Side-chain swaps in a minibinder against a Flavobacterium chemotaxis methylesterase

The target was the chemotaxis response regulator protein-glutamate methylesterase from Flavobacterium, possibly just one domain of it.

Target sequence: MSKSILLVDDDHIANFVNSKMILKNGICDSVASKICGREALSYLYDDNNVPSLIILDVNMPQMTGFDFLDQYYSYGFNKNKTSIMMLSSSFLDQDKTTAKKYDKVVQFLTKPLNEKTLQEIATLINLVS

Starting binder sequence: SREERKAIRRIEVYAAVDYLVGEVAKFRAKVAKNPTKKSKRDLAAFEADTIKEKDADFDLLDL

Modelled complex:
């Protein structure tokens, strides 16, 4: 079974760098990137697009990471085996507390991704596959 | 040894990433200091050009 990651982040540079580092580290077979929550939801609406892991930025304009999660659950995508990792540039305890309300969110990490977080992603994706 | 070569290569790859991210951050900071239609357009073009230029370079980096 192929392992795939969906990156959802409005920062084009972050998506580019994170995709390259994930693939070069042999973490998964494919990476898709979306620059907003709406495009990510449209992508997931196709039954063929069931990623192993979604890496979701909290702070996005228009539709925040938490707004995306509300829609994700509303559409029933939470019934898939997909796990979600949230990233934020800040250490807000409120965001970590809010994230606990979503059972598919299994990890909440601080941006930017580095060697440690890439290893955590690798460990997680081997568990969910 | 093989394990040592992998560790050195990982350091080199992460250094290249840090350099790229740092250069983008410098430009972003410059535009934030004096935001104009022109400077914002120049930043967008720089980010797009950076992605295009580095795409092939990152494909050649070996882990």
């Amino acid at each position: 079974m192929s392992k795939s990651i969906l990156l959802v982040d409005d920062d084009h540079i972050a998506n580019f760098v994170n995709s390259k580092m994930i693939l070069k580290n042999g973490i998964c077979d494919s990476v898709a990137s979306k620059i907003c929550g709406r495009e990510a939801l449209s992508y997931l609406y196709d039954d063929n697009n069931v990623p192993s892991l979604i890496i979701l930025d909290v702070n996005m304009p228009q539709m925040t990471g938490f707004d995306f999660l509300d829609q994700y659950y509303s559409y029933g995508f939470n019934k898939n085996k997909t796990s979600i990792m949230m990233l934020s540039s800040s250490f807000l305890d409120q965001d970590k507390t809010t994230a606990k309300k979503y059972d598919k969110v299994v990890q909440f990490l601080t941006k930017p991704l580095n060697e440690k977080t890439l290893q955590e992603i690798a460990t997680l994706i081997n568990l969910v596959s | 040894s093989r394990e040592e070569r992998k560790a050195i290569r990982r350091i080199e790859v992460y250094a290249a990433v840090d350099y790229l991210v740092g250069e983008v951050a410098k430009f972003r900071a410059k535009v934030a200091k004096n935001p104009t239609k022109k400077s914002k357009r120049d930043l967008a073009a720089f980010e797009a050009d950076t992605i295009k230029e580095k795409d092939a370079d990152f494909d050649l980096l070996d882990l």

Every structure and outcome here came from prediction, and no affinity was measured.

The first mutant was Y14L, in the binder's first helix, where the tyrosine lay against the target's M21, E115 and L118. Swapping in leucine was predicted to leave a weaker binder, so the starting design remained the parent. The mutant could not be placed reliably on the target. Leucine is hydrophobic but shorter than tyrosine, and perhaps could not span the same patch.

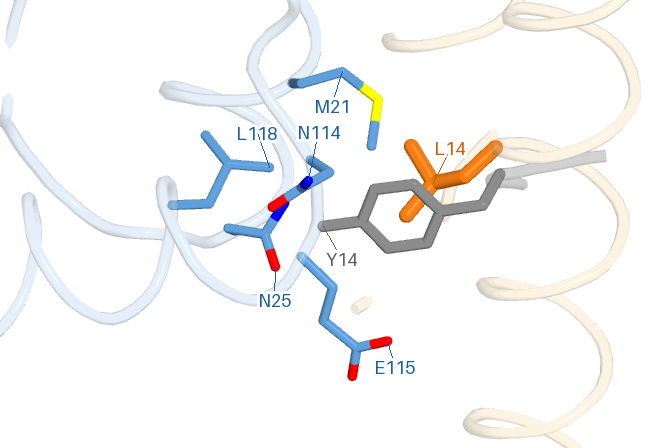
Y14L overlaid on the parent's pose near target M21, E115 and L118, with the old side chain gray, the new one orange and target residues blue. Each close-up shows one of several predicted models, with close polar atoms joined by dashes; only those that persist from model to model count as bonds in the text.

R28F changed a residue farther along the same helix, an arginine that formed a salt bridge with D11 in a target loop. The model said the interface weakened, and the swap was dropped. No trustworthy pose emerged, but a phenyl ring offers a carboxylate neither a positive charge nor a hydrogen bond donor, so the missing ion pair was the likely cost.

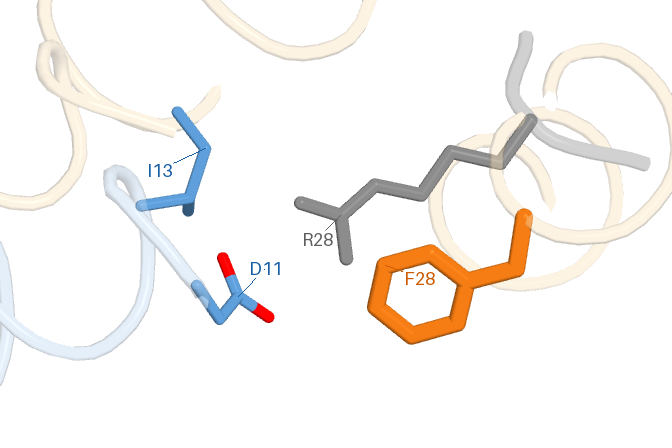
R28F overlaid on the parent's pose, with target D11 and I13.

L63Q altered the binder's last residue, which sat beyond the second helix and rested against target K24 and N25. This mutant was classed as lowering predicted affinity and was set aside. Its position on the target was uncertain. Leucine may have been covering the aliphatic part of the target's lysine, a job for which a polar amide is less suited.

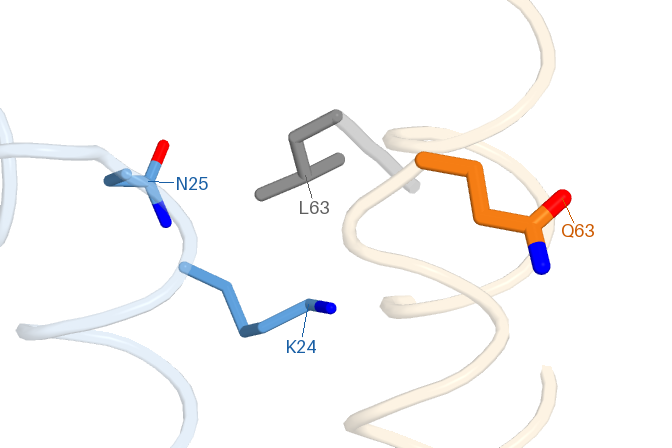
L63Q overlaid on the parent's pose, with target K24 and N25.

Y14R returned to the binder tyrosine that touched target M21, E115 and L118. The computed effect on binding was negative, and the tyrosine stayed. Arginine could in principle have paired with E115, but there was no dependable pose to show it. A flexible, charged chain was probably a poor substitute for a ring beside methionine and leucine.

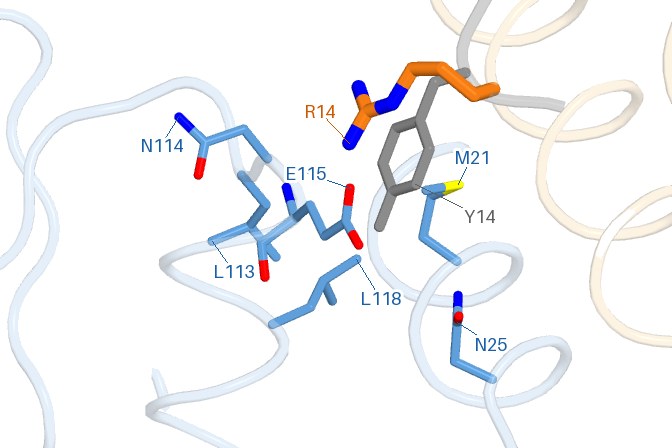
Y14R, with target residues including M21, E115 and L118.

K26A removed a first-helix lysine that had no consistent contact with the target. Once it was introduced, the modelled interaction strengthened, and this mutant became the parent. The alanine did not engage the target either, so the contacts did not explain the gain. Alanine favors helices and might have steadied the binder's own fold.

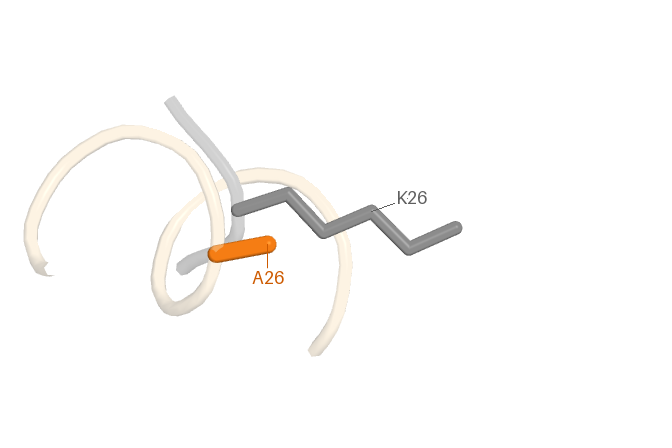
K26A, with no target residue near enough to draw.

Y19K, also in the first helix, replaced a tyrosine that made no lasting contact with the target. The swap was predicted to give a stronger binder and was carried forward with K26A. The new lysine likewise stayed clear of the target, but in the second helix binder D62 gained a salt bridge to target K24. Any benefit was presumably indirect, perhaps through a small change in how the helices sat.

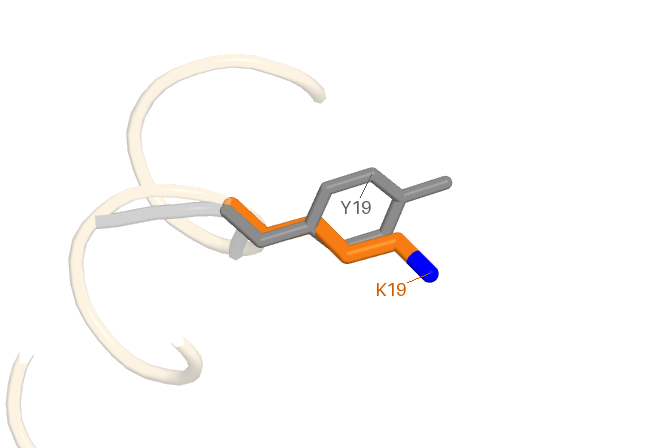
Y19K, with no target residue near enough to draw.

Y14L was then tried in this K26A+Y19K parent, where the tyrosine touched target M21, N114, E115 and L118. The model said the interface weakened greatly, and the parent was retained. Again the mutant found no convincing placement. The binder at this stage seemed to depend on the broad footprint of that ring.

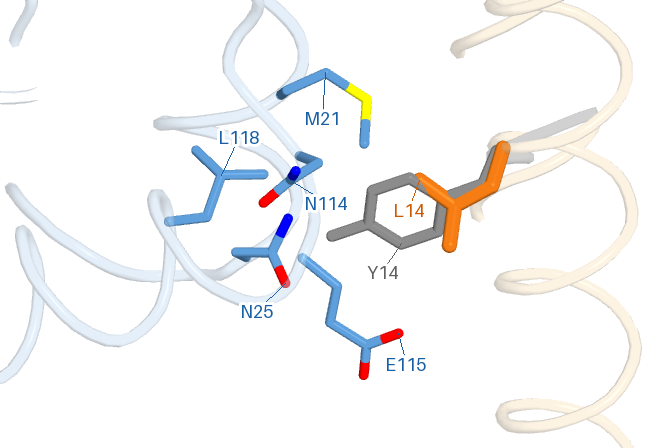
Y14L overlaid on the parent's pose, with target M21, N114, E115 and L118.

D62L replaced the binder aspartate that had recently paired with target K24. The mutant was rated as reducing predicted affinity and was not kept. Leucine still leaned on K24, but the salt bridge was gone, as were the hydrogen bonds from binder R10 to target N25 and from the backbone of binder F58 to K24. Nonpolar contact apparently could not make up for these polar links.

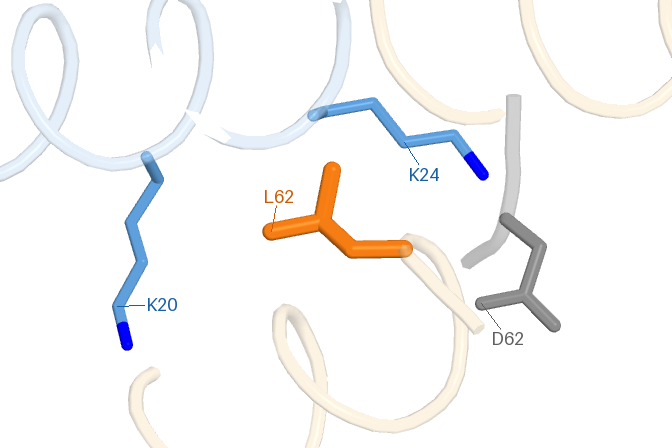
D62L, with target K20 and K24.

K54M changed a lysine in the binder's second helix that lay against target F16. The computed effect on binding was strongly positive, and K26A+Y19K+K54M became the parent. Methionine kept the F16 contact and also reached target V17. Binder F58 added contacts with target V17 and M21, and binder Y14 gained a hydrogen bond to target N25. Meanwhile, binder V13 and V17 let go of target M21, and Y14 left target L118. Methionine has much of lysine's reach without its charge, which probably let the second helix settle more closely onto this hydrophobic patch.

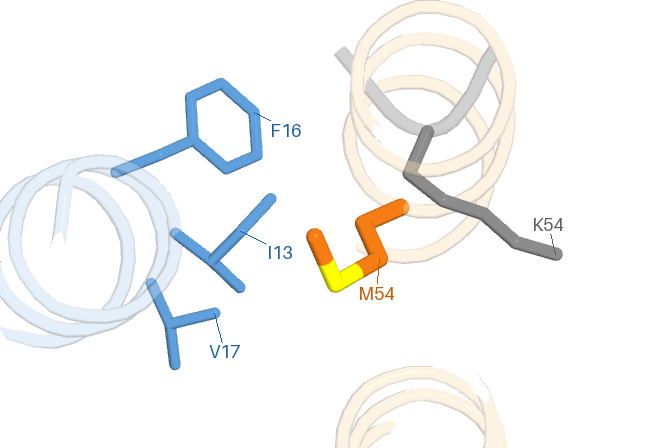
K54M, with target I13, F16 and V17.

F58V came one helical turn along, where the binder's phenylalanine now touched target F16, V17, K20, M21 and K24. With valine in place, the modelled interaction weakened sharply, and the swap was discarded. Valine retained K20, M21 and K24 but missed F16 and V17, and binder M54 also lost F16. Binder Y14 regained target L118 and binder D59 paired with target K20, without rescuing the result. The small, branched side chain probably left the center of the interface underfilled.

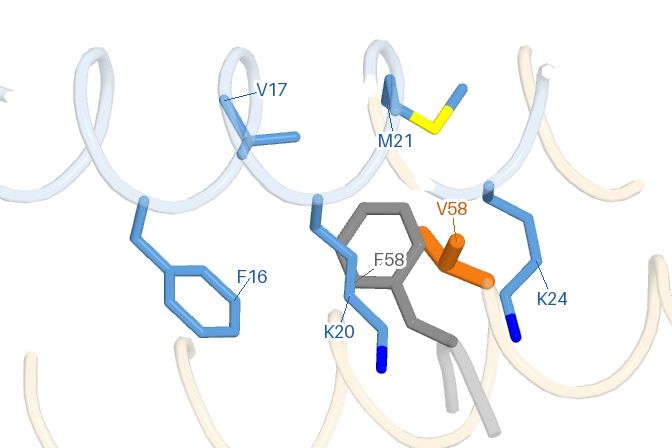
F58V, with target F16, V17, K20, M21 and K24.

F58Q put glutamine in place of the same ring, which bridged the target's helix from F16 to K24. This was predicted to leave a much weaker binder, so the parent stood. No credible pose was obtained. Taken with the valine result, it suggested that the site needed both bulk and a nonpolar surface.

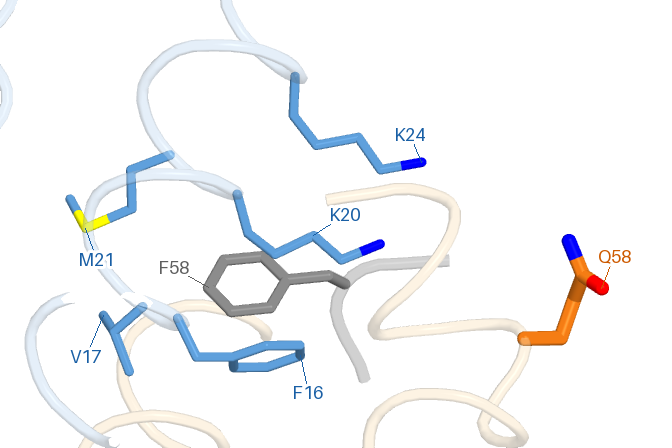
F58Q overlaid on the parent's pose, with target F16, V17, K20, M21 and K24.

R28Y revisited the binder arginine paired with target D11. The model said the interface became far weaker, and arginine was kept. The tyrosine made no persistent contact with the target, despite a hydroxyl that could have donated a hydrogen bond. Two neutral aromatics had now fared poorly here, pointing to a need for the charge.

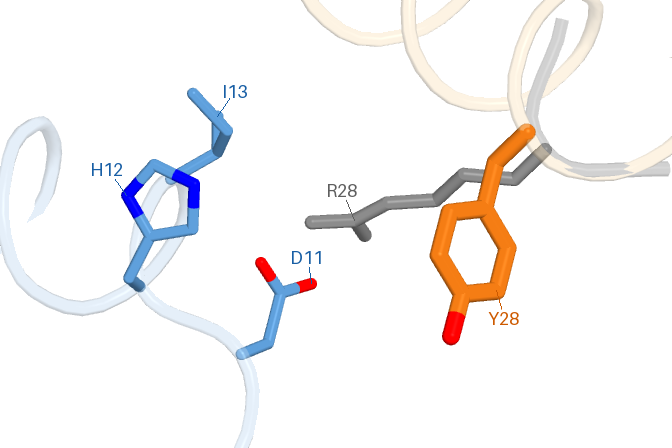
R28Y, with target D11, H12 and I13.

A16Q lengthened a first-helix residue that had no regular contact with the target. The mutant was classed as preserving predicted affinity, and the parent was unchanged. Glutamine found no target partner either, so the position probably just had room for a larger polar group.

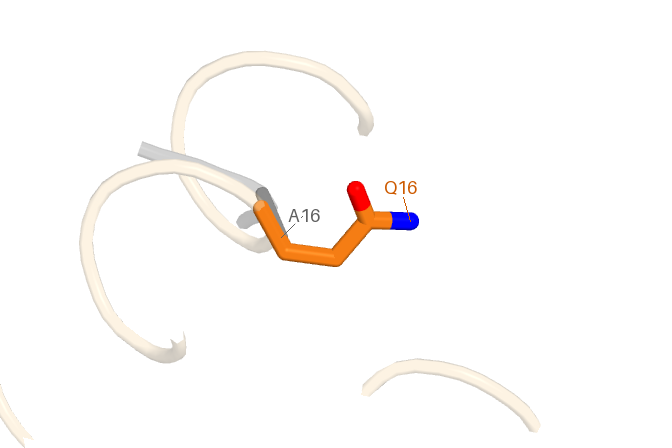
A16Q, with no target residue near enough to draw.

Y14L came up again, now in the parent carrying M54, where the tyrosine hydrogen-bonded to target N25 and lay against E115. The computed effect on binding was about neutral, and the swap was not adopted. Leucine gave up both contacts and touched target M21 instead. The same swap had been costly twice before, so the improved packing around binder M54 and F58 may have made the interface less reliant on position 14.

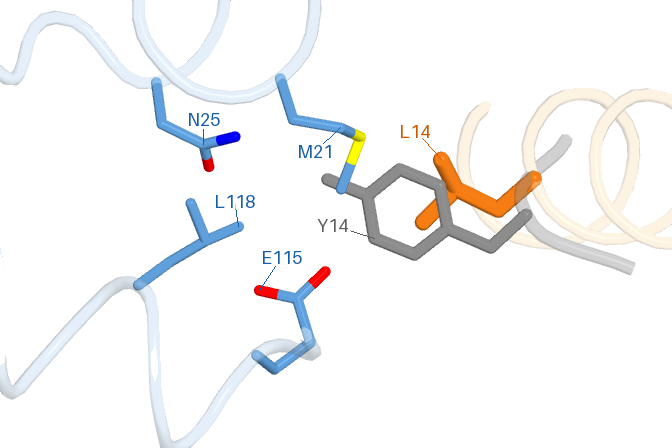
Y14L, with target M21, N25, E115 and L118.

D59N neutralized a second-helix aspartate that, in this parent, formed a salt bridge with target K24. After the swap, the modelled interaction persisted much as before, and the parent stayed. Asparagine only grazed K24. With binder D62 also available to that lysine, the charge at 59 may have been redundant.

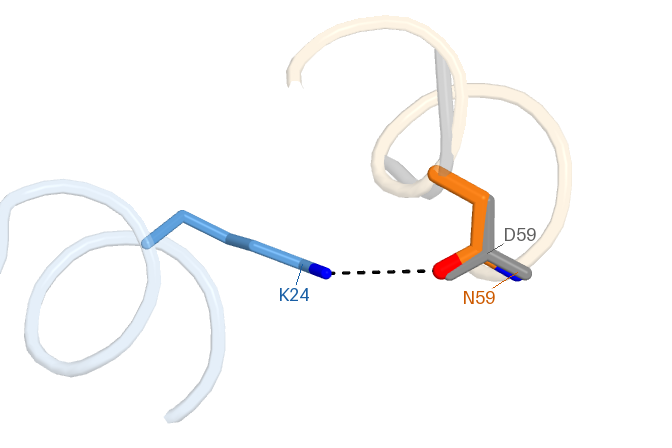
D59N, with target K24.

L61F enlarged a leucine near the end of the binder's second helix that rested on target K24. Swapping in phenylalanine was predicted to leave an about equally good binder, and it was not carried forward. The ring kept the K24 contact, while binder R10 lost its salt bridge to target E115. The added bulk found no new partner, which may be why it brought no gain.

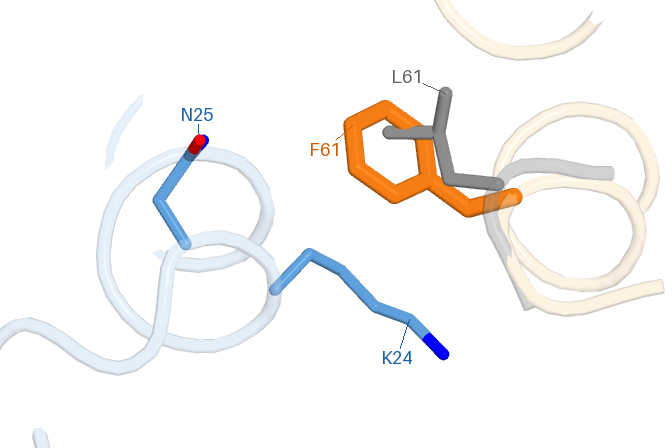
L61F, with target K24 and N25.

D55R reversed the charge of a second-helix residue that touched target F16 and formed a salt bridge with K20. The model said the interface remained essentially intact, and the parent was kept. Arginine still lay against F16, but now placed a positive charge near K20. Both side chains are long and flexible, so solvent may have softened the repulsion, and the original ion pair may have contributed little.

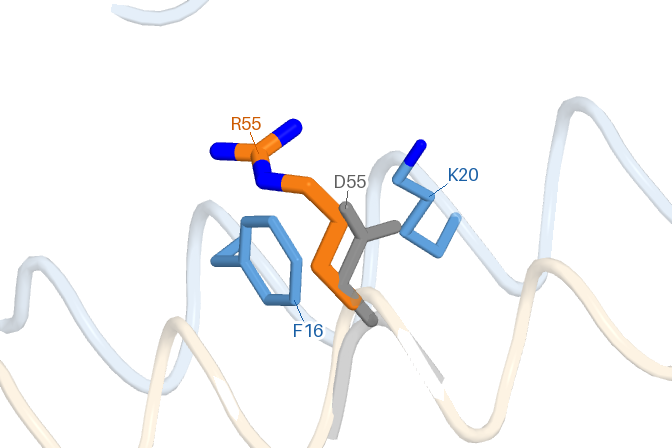
D55R, with target F16 and K20.

R10E reversed a charge in the binder's first helix, where arginine hydrogen-bonded to target N25 and paired with E115. The mutant was rated as roughly preserving predicted affinity and did not replace the parent. Glutamate held no stable contact with the target. The arginine's links were apparently dispensable, consistent with the loss of its salt bridge going unpenalized in L61F.

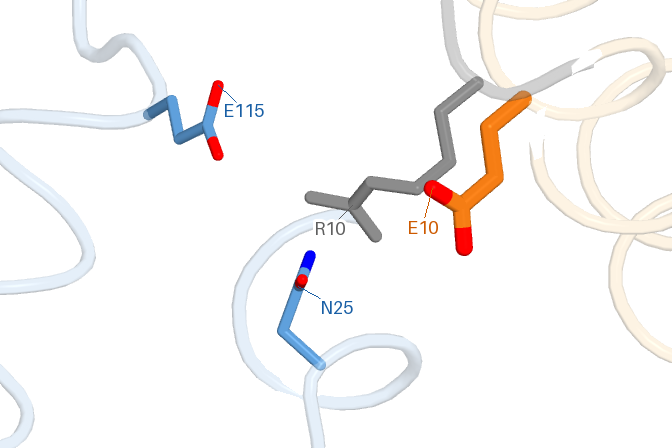
R10E, with target N25 and E115.

The best design overall was therefore K26A+Y19K+K54M. Its predicted binding was far better than that of the starting design, and its interface was modelled with confidence.

Final binder sequence: SREERKAIRRIEVYAAVDKLVGEVAAFRAKVAKNPTKKSKRDLAAFEADTIKEMDADFDLLDL

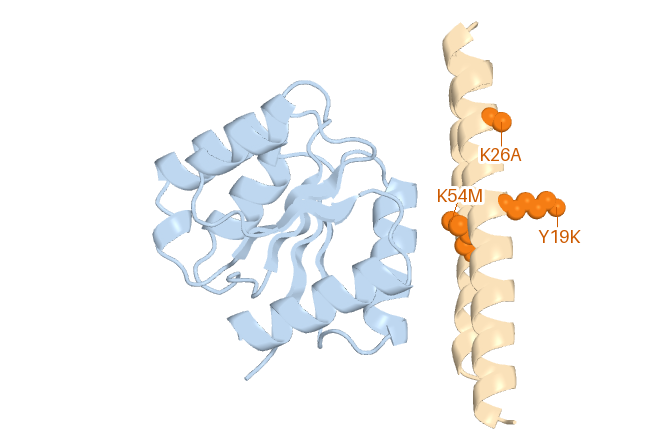
The final complex, with the target pale blue, the binder pale orange and the side chains that differ from the start shown as orange spheres.

What the predictions favored against this target was nonpolar cover for the helical face bearing I13, F16, V17 and M21. On the binder, that meant a large hydrophobic ring at 58 and a long, uncharged side chain at 54, where methionine gave the only large gain. Binder V17, E47 and I51 also lined this face but were never varied. Small or polar residues at 58 were the substitutions to avoid.

Among the charged contacts, the predictions favored arginine at binder position 28, facing target D11, and aspartate at 62, facing target K24. Aromatics at 28 and leucine at 62 fared worse. The salt bridges from binder positions 10, 55 and 59 could each be given up singly in the best design, so seeing an ion pair in a model did not establish its importance.

Tyrosine was the safest predicted choice at binder position 14, where arginine was unfavorable and leucine was tolerated only after M54 was in place. Leucine was preferred to glutamine at 63 in the starting design, and either leucine or phenylalanine served at 61. Away from the interface, the predictions favored alanine at 26 and lysine at 19, although neither touched the target.